# A nanobody against a thioredoxin family protein from Gracilibacillus

How do you hold on to a surface that is mostly polar? Our site, on a thioredoxin family protein from Gracilibacillus, runs across strands, helices and loops, with a few hydrophobic side chains among many acids, amides and hydroxyls. Polar groups already have good partners in water, so a binder that covers them has to offer something comparable.

Here is the target: MEDQRIDVYISDNNTECERLVDFLQEADISFTLKNTTENKQHLTDLQKNNIYLTPAIIIDDHYQVIGFQPDKIRRFLRK

And here is the starting nanobody: QVQLVESGGGLVQAGGSLRLSCAASESISSLYAVGWFRQAPGPEREFVATIAISSGSTYYRNSVKGRFTISRDNAKNTVYLQMNNMKPEDTAVYYCAAIRKDISLKPSAYDYWGQGTQVTVSS

The two are predicted to dock like this:
């Protein structure tokens, strides 16, 4: 209904990725994790969106925020 | 269809430890991730921890990080949640859940659920 698709792309051993996941959890936002270290297809998918850095978040298959940018993320969240 | 059965719940004093088990009716190597959710009085199941079965990668709710450890034993088709330094706010019904496709912190993404096991932490 108002359930946003929130895909969070991360890599291992990355403090900024941990900060993004922490932020989303503290904001009570549910999401799907796409670990690019664990599954190279996630890295390929990210690069198809012209994103070459983690963390990155793609909201509703459209809005993209590269890096940990909480103010930008809040702008695209419906909750 | 995978059936999940939780065990190991009970009463524990604050600061104590419990280990929960989630036994699967078939090989867990057919699952992408198995995780634990909990529900205190209130409407929503809350993410606790999840493990990717193939890679062993783990993800935790911030409030349990450092206190809880999720692990798997593929030979026994079982996922464990070791809960240490337990606090009254950990009191809940704990559910095991499984998903075949991705890792998610969303309860709605999980296809298979156990019946739940009560964990009560007294002060």
């Amino acid at each position: 209904m108002e359930d946003q698709r929130i895909d969070v792309y991360i890599s291992d051993n990355n403090t900024e990725c941990e900060r993004l996941v922490d932020f989303l959890q503290e904001a009570d936002i549910s999401f799907t994790l796409k670990n690019t270290t664990e599954n190279k297809q996630h890295l390929t998918d990210l690069q198809k969106n012209n994103i070459y850095l983690t963390p990155a978040i793609i909201i509703d298959d459209h809005y993209q925020v590269i890096g940990f940018q909480p103010d930008k993320i809040r702008r695209f969240l419906r909750k | 269809q995978v059936q999940l059965v939780e065990s190991g719940g009970g009463l524990v004093q604050a600061g104590g430890s419990l280990r929960l088990s989630c036994a699967a009716s078939e090989s867990i190597s057919s699952l992408y991730a198995v995780g634990w959710f909990r529900q205190a009085p209130g409407p929503e199941r809350e993410f606790v921890a999840t493990i990717a079965i193939s890679s062993g990668s783990t993800y935790y709710r911030n409030s349990v990080k450092g206190r809880f450890t999720i692990s798997r034993d593929n030979a026994k088709n079982t996922v464990y949640l070791q809960m240490n330094n337990m606090k009254p706010e950990d009191t809940a019904v704990y559910y095991c859940a499984a998903i075949r496709k991705d890792i998610s912190l969303k309860p709605s993404a999980y296809d298979y659920w156990g019946q739940g096991t009560q964990v009560t932490v007294s002060s």

Residues are numbered sequentially along each chain, without an antibody numbering scheme. Every structure and binding outcome here is a computed prediction, and none comes from an experiment.

At the start, the binder's CDR3 lies along the target's F31 to L33, with backbone hydrogen bonds from I103 to L33 and from L105 to F31. In CDR2, binder S55 and Y59 reach the target's E38 and N35, while framework residues Y60 and N62 meet a target helix around Q25. We compare each candidate with the best design so far, which we call the reference.

## S55G/Y59W

Our first candidate, S55G/Y59W in CDR2, is predicted to bind worse than the start. In the reference, S55 hydrogen-bonds to the target's E38, and Y59 rests on the target's L33 while hydrogen-bonding to N35. The mutations remove both hydroxyls and add a larger ring at 59. No reliable pose emerges, and we cannot separate their effects.

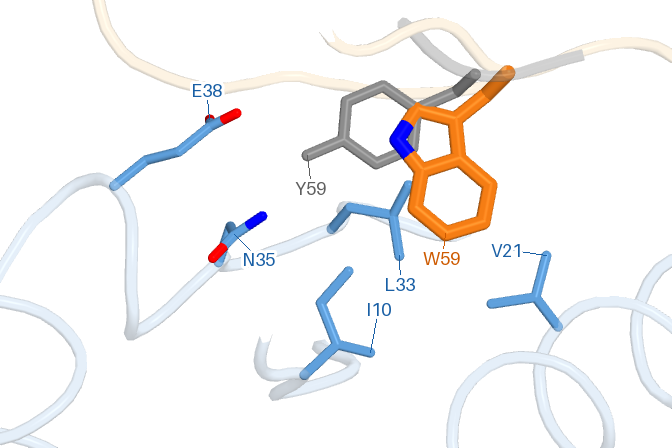
Y59W near the target's L33, N35 and E38, with the old side chain gray, the new one orange and target residues blue, as in all the close-ups. These views use one predicted model apiece and draw its polar contacts as dashes; only those that persist from model to model count as bonds in the text.

## S55F

With S55F alone, the nanobody is predicted to bind better. Serine's hydrogen bond to the target's E38 is gone, but the phenyl ring lies against both E38 and N39. Elsewhere, binder Y32 gains a hydrogen bond to the target's N39, and binder N62 gains one to Q25. Even polar side chains have carbon stems, and covering these may be worth more than an exposed hydrogen bond. S55F becomes the reference.

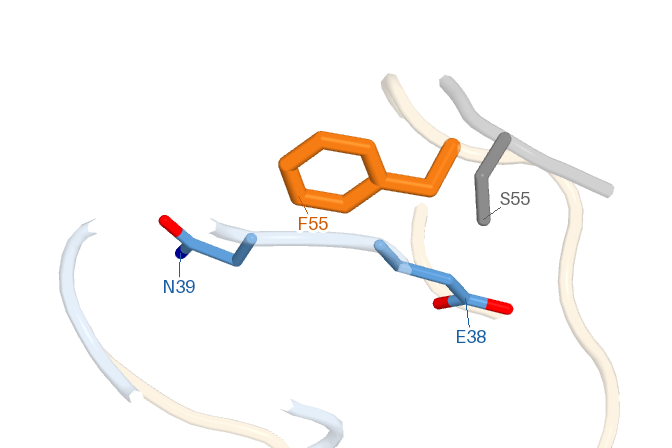
S55F beside the target's E38 and N39.

## Y32Q/I103Y

Y32Q/I103Y, spanning CDR1 and CDR3, is predicted to bind far worse. Binder Y32 has been hydrogen-bonding to the target's N39, and I103 pairs its backbone with the target's L33. Glutamine is shorter and more flexible than tyrosine, while tyrosine is much bulkier than isoleucine. Either could disturb the fit, but the model finds no convincing placement to tell us which.

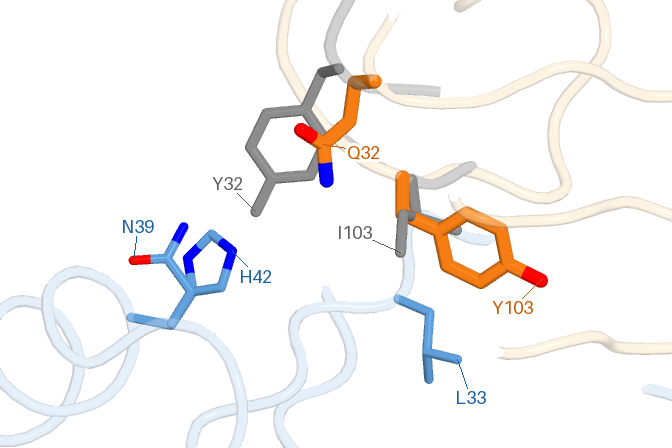
I103Y and Y32Q with the target's L33, N39 and H42.

## I103F

I103F by itself is also predicted to bind far worse, again without a dependable pose. Phenylalanine has the same backbone groups that isoleucine uses to pair with the target's L33, so suspicion falls on the side chain. A rigid ring may not fit where the two backbones approach so closely.

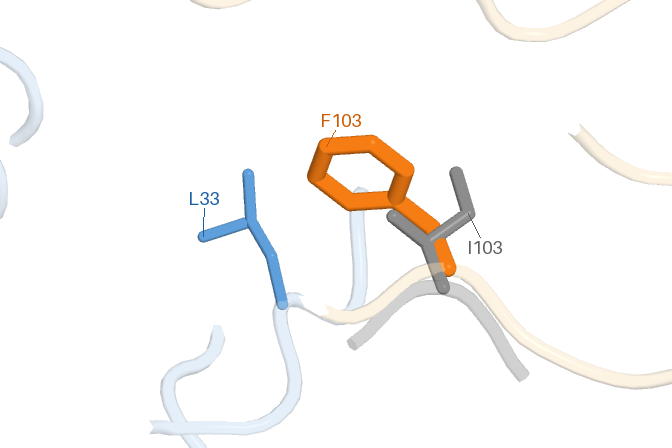
I103F next to the target's L33.

## L105V

Shortening a CDR3 leucine with L105V gives a candidate predicted to bind worse. Leucine touches the target's Q25 and F31. Valine keeps the backbone bond and the contact with F31, but touches S30 in place of Q25. The loop also loses hydrogen bonds from S104 to the target's T32 and from S108 to D3, along with K106's contact with F31. Leucine's reach may help seat its neighbors.

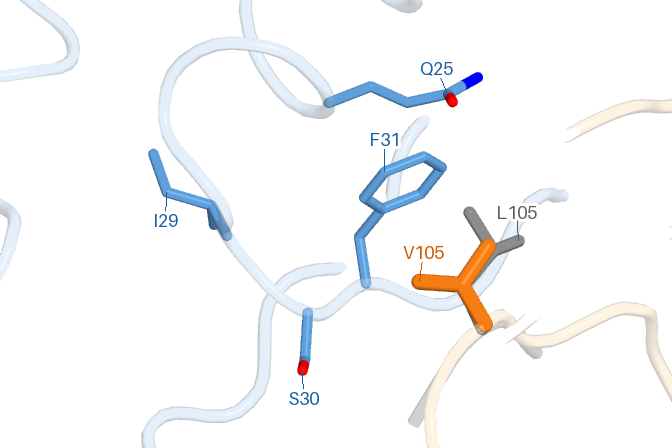
L105V among the target's Q25, I29, S30 and F31.

## Y32F/L105K

For Y32F/L105K, the prediction is far worse binding. Phenylalanine lacks the hydroxyl that binder Y32 offers the target's N39, and lysine brings a charge to the spot where L105 nestles against the target's Q25 and F31. Both are plausible costs, but the pose is too uncertain to examine, and neither mutation is isolated.

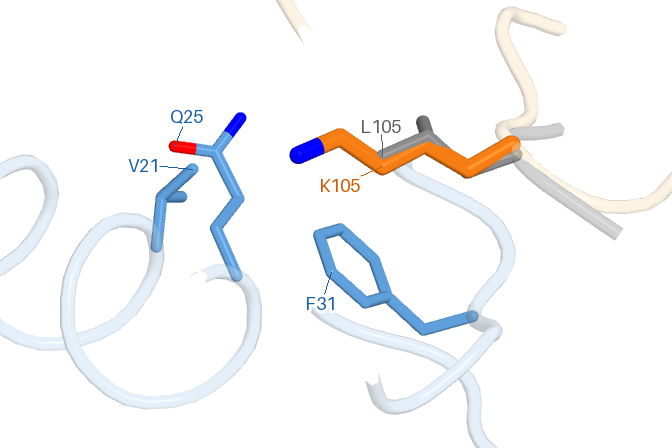
L105K near the target's V21, Q25 and F31.

## Y32S

Y32S, with no accompanying mutation, is predicted to bind far worse. Serine keeps a hydroxyl but holds it much closer to the backbone, probably too far away for tyrosine's hydrogen bond to the target's N39. The model cannot settle on a pose, so the importance of reach is an inference.

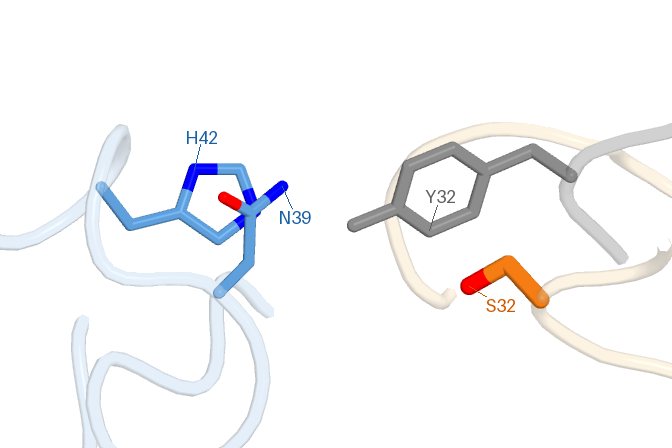
Y32S with the target's N39 and H42.

## Y59L

Back in CDR2, Y59L is predicted to bind worse. Tyrosine both covers the target's L33 and hydrogen-bonds to N35, whereas leucine only grazes V21, Q25 and L33. Binder D102 picks up a hydrogen bond to the target's H42, but Y32 and F55 lose touch with N39, and K106 with F31. Hydrophobic character alone seems insufficient here.

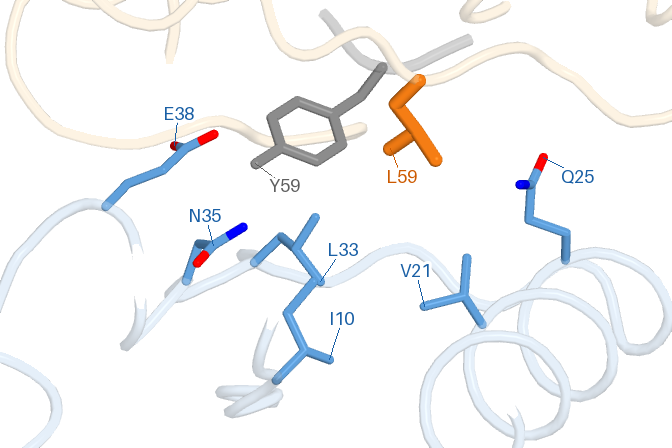
Y59L amid the target's V21, Q25, L33 and N35.

## K101S/I103L

The CDR3 pair K101S/I103L is predicted to bind better. Neither lysine nor serine at 101 has a lasting contact with the target. At 103, leucine keeps the backbone bond to the target's L33 and adds side-chain packing against it, although binder L105 loses contact with Q25. Moving the branch one carbon outward may suit this spot, but we cannot divide the credit between the mutations. Both join S55F in the reference.

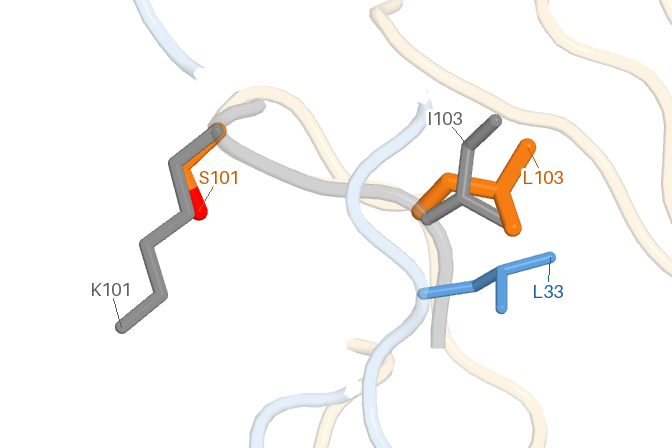
I103L and K101S, shown with the target's L33.

## L105T

L105T is predicted to bind far worse than this new reference. Threonine keeps leucine's backbone bond and packing with the target's F31, and even adds a hydrogen bond to that residue's backbone. Yet binder Y32 loses its bond to the target's N39, N62 a bond to Q25, and D102 its salt bridge with K34. A short polar side chain may seat the loop differently, at a cost across the interface.

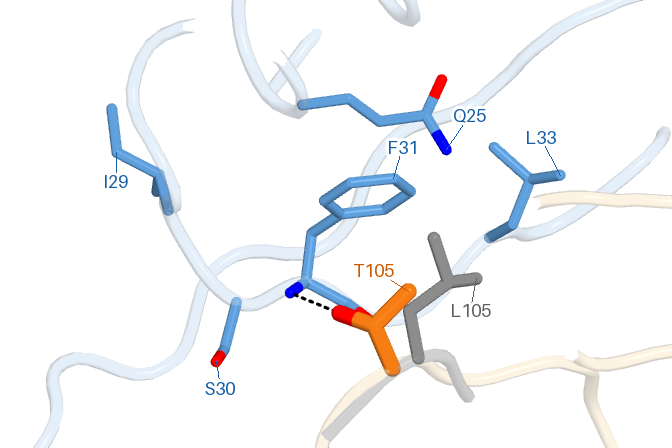
L105T among the target's Q25, S30, F31 and L33.

## F55H

Exchanging one ring for another in F55H, we get far worse predicted binding. Phenylalanine lies against the target's E38 and N39, while histidine touches E38 and D12, hydrogen-bonding to the latter. Binder Y32 trades its bonds to the target's N39 and H42 for one to E38, and S57 loses its own bond to E38. New contacts from binder Y59 and N62 do not compensate. The polar ring appears to favor a shifted, poorer arrangement.

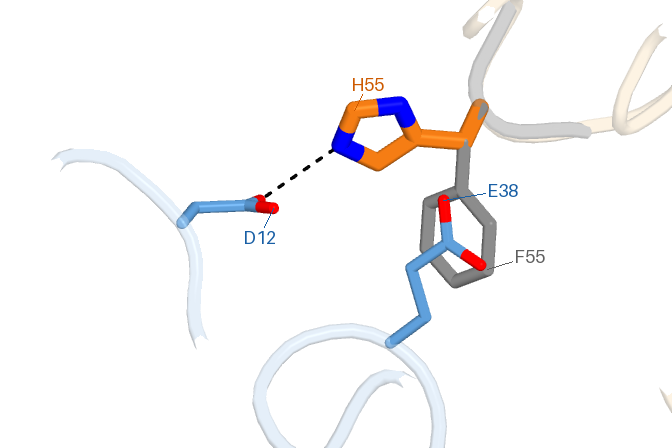
F55H near the target's D12 and E38, with the old binder laid onto the new pose.

## F55I/S104H

F55I/S104H is predicted to bind far worse. Isoleucine removes the flat ring that covers the target's E38 and N39. Histidine replaces a compact CDR3 serine that hydrogen-bonds to the target's F31 backbone and to T32, against which it also packs. With no trustworthy pose and two mutations at once, the cause stays open.

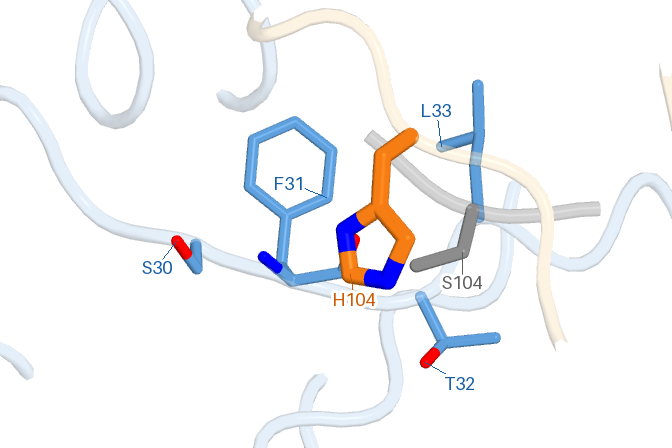
S104H alongside the target's S30, F31, T32 and L33.

## L105W

A larger side chain, L105W, is predicted to bind worse. Tryptophan keeps the backbone bond to the target's F31 and extends the packing from F31 to include Q25 and L33. Next door, however, binder S104 loses both its hydrogen bond and its packing with the target's T32. The big ring may make room for itself at its neighbor's expense.

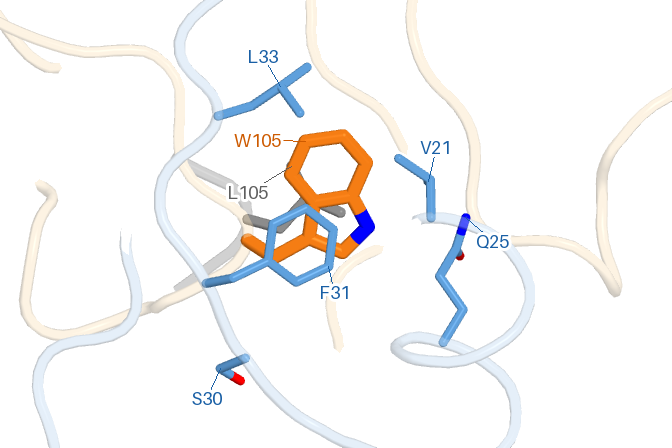
L105W among the target's V21, Q25, F31 and L33.

## L105A

When L105A trims that side chain to a methyl group, the candidate is predicted to bind far worse. Alanine could in principle keep the backbone bond to the target's F31, but it offers little of leucine's packing surface, and no clear pose forms. Together with valine, threonine and tryptophan, this suggests a need for a medium-sized hydrophobic group.

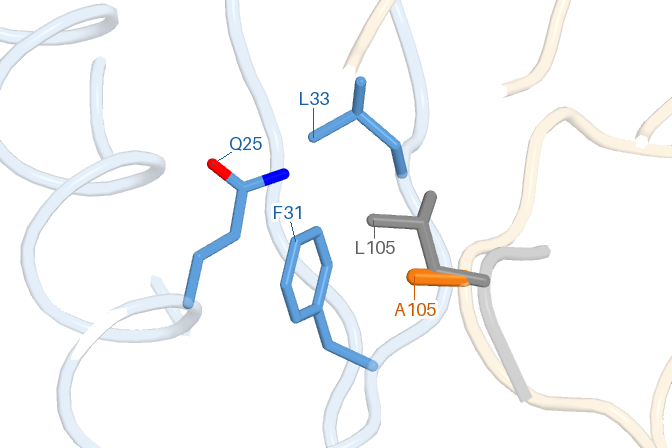
L105A with the target's Q25, F31 and L33.

## S57P/L103F

Combining S57P in CDR2 with L103F in CDR3 leads to far worse predicted binding. Proline removes serine's hydrogen bond to the target's E38 and constrains the backbone. Phenylalanine replaces the leucine that fits against the target's L33. The pose is unresolved, and since a ring at 103 is already unfavorable alone in an earlier background, we learn little about proline.

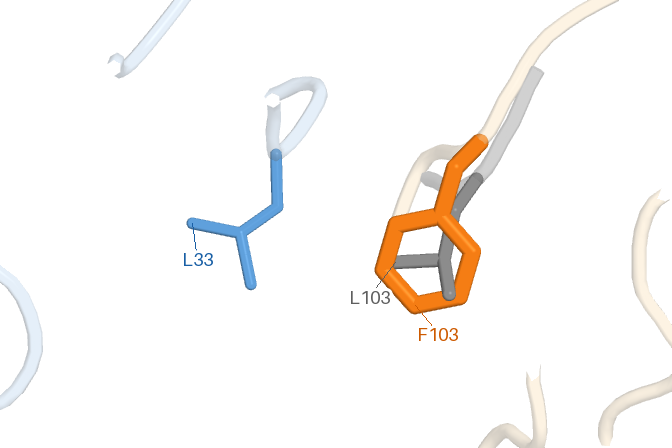
L103F beside the target's L33, with the variant laid onto the earlier design's pose.

## I99S

I99S, near the beginning of CDR3, is predicted to bind better. Neither isoleucine nor serine here makes a persistent contact with the target, but binder L105 regains its packing against the target's Q25. The smaller residue may let the loop settle differently, though the contacts do not show how. We carry I99S into the reference.

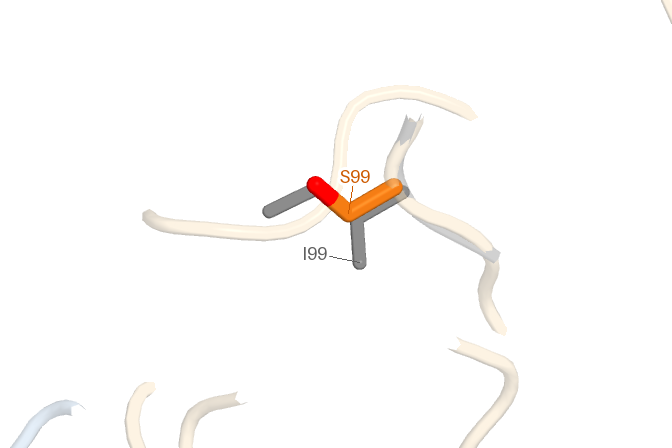
I99S, with no target residue close enough to be drawn.

## Y32H

In CDR1, Y32H is predicted to bind worse. The reference tyrosine hydrogen-bonds to the target's N39 and H42, while histidine keeps no stable contact at all. Histidine is aromatic and can form hydrogen bonds, but it is shorter. As with serine, the polar group probably falls short of its partners.

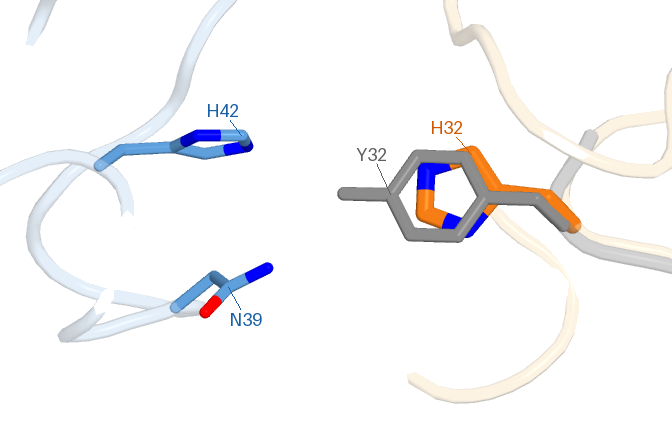
Y32H with the target's N39 and H42.

## S104R

The CDR3 mutation S104R is predicted to bind far worse. Serine tucks against the target's T32, hydrogen-bonding to it and to the F31 backbone. Arginine is long and charged, and probably cannot reproduce those short-range bonds between two backbone-paired residues. We have no credible pose in which to check that explanation.

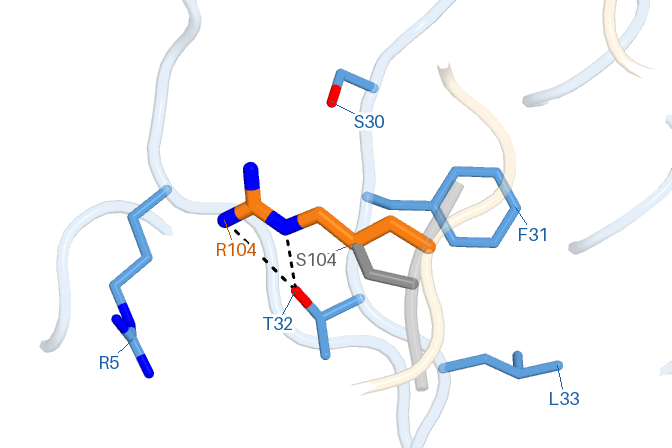
S104R near the target's R5, F31, T32 and L33.

## Y59F

Removing a single hydroxyl with Y59F leaves the candidate predicted to bind far worse. The ring gives up tyrosine's contacts with the target's L33 and N35 and lies against V21, Q25 and F31 instead. Binder N62 loses its hydrogen bonds to Q25, and Y32 its bond to N39. The hydroxyl may hold the ring in position. Leucine lacks it too and costs less, perhaps because it intrudes less near the target's Q25.

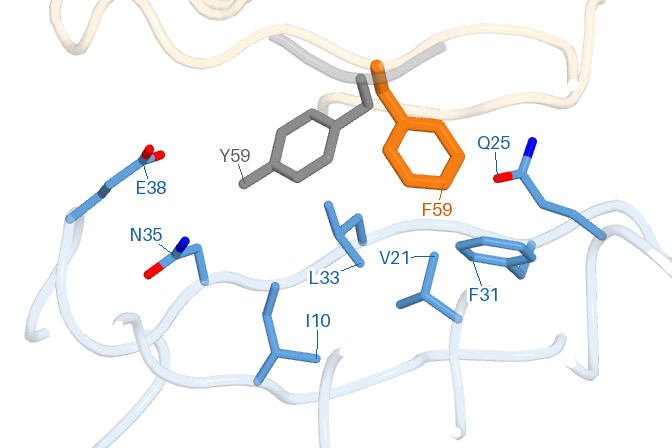
Y59F amid the target's V21, Q25, F31, L33 and N35.

## The resulting design

The best design overall carries S55F/I99S/K101S/I103L. It is predicted to bind far better than the start, and its interface is modelled with confidence.

Its sequence is: QVQLVESGGGLVQAGGSLRLSCAASESISSLYAVGWFRQAPGPEREFVATIAISFGSTYYRNSVKGRFTISRDNAKNTVYLQMNNMKPEDTAVYYCAASRSDLSLKPSAYDYWGQGTQVTVSS

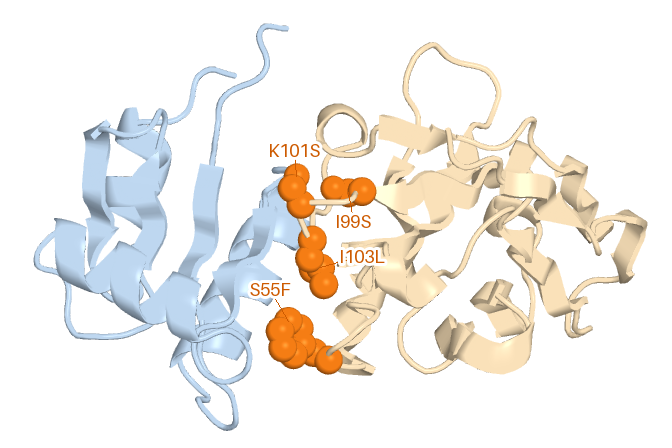
The whole final complex, with the target pale blue, the binder pale orange and the side chains that differ from the start as orange spheres.

## What this target wants

The predictions favor a CDR3 that pairs its backbone with the target's F31 and L33, using closely fitting side chains. That means an aliphatic residue at binder position 103, leucine in the best design, a small hydroxyl-bearing serine at 104 against the target's T32, and leucine at 105 over Q25, F31 and L33. Serines at 99 and 101 have no steady target contact, though only the one at 99 is shown to help on its own.

Around this core, the predictions favor tyrosine at binder position 32, reaching the target's N39 and H42, and at 59, spanning L33 and N35. At 55 they favor a nonpolar ring over E38 and N39. The final model also has binder N62 bonding to the target's Q25 and E26, and salt bridges from binder K65 to D22 and from D102 to K34, although no candidate tests those positions.

What the predictions advise against is an aromatic ring at 103, a long charged residue at 104, a smaller, polar or much larger residue at 105, histidine at 55, and replacing the tyrosine at 32 or 59. On this surface, judge a new contact by what happens to the rest of the interface when it forms.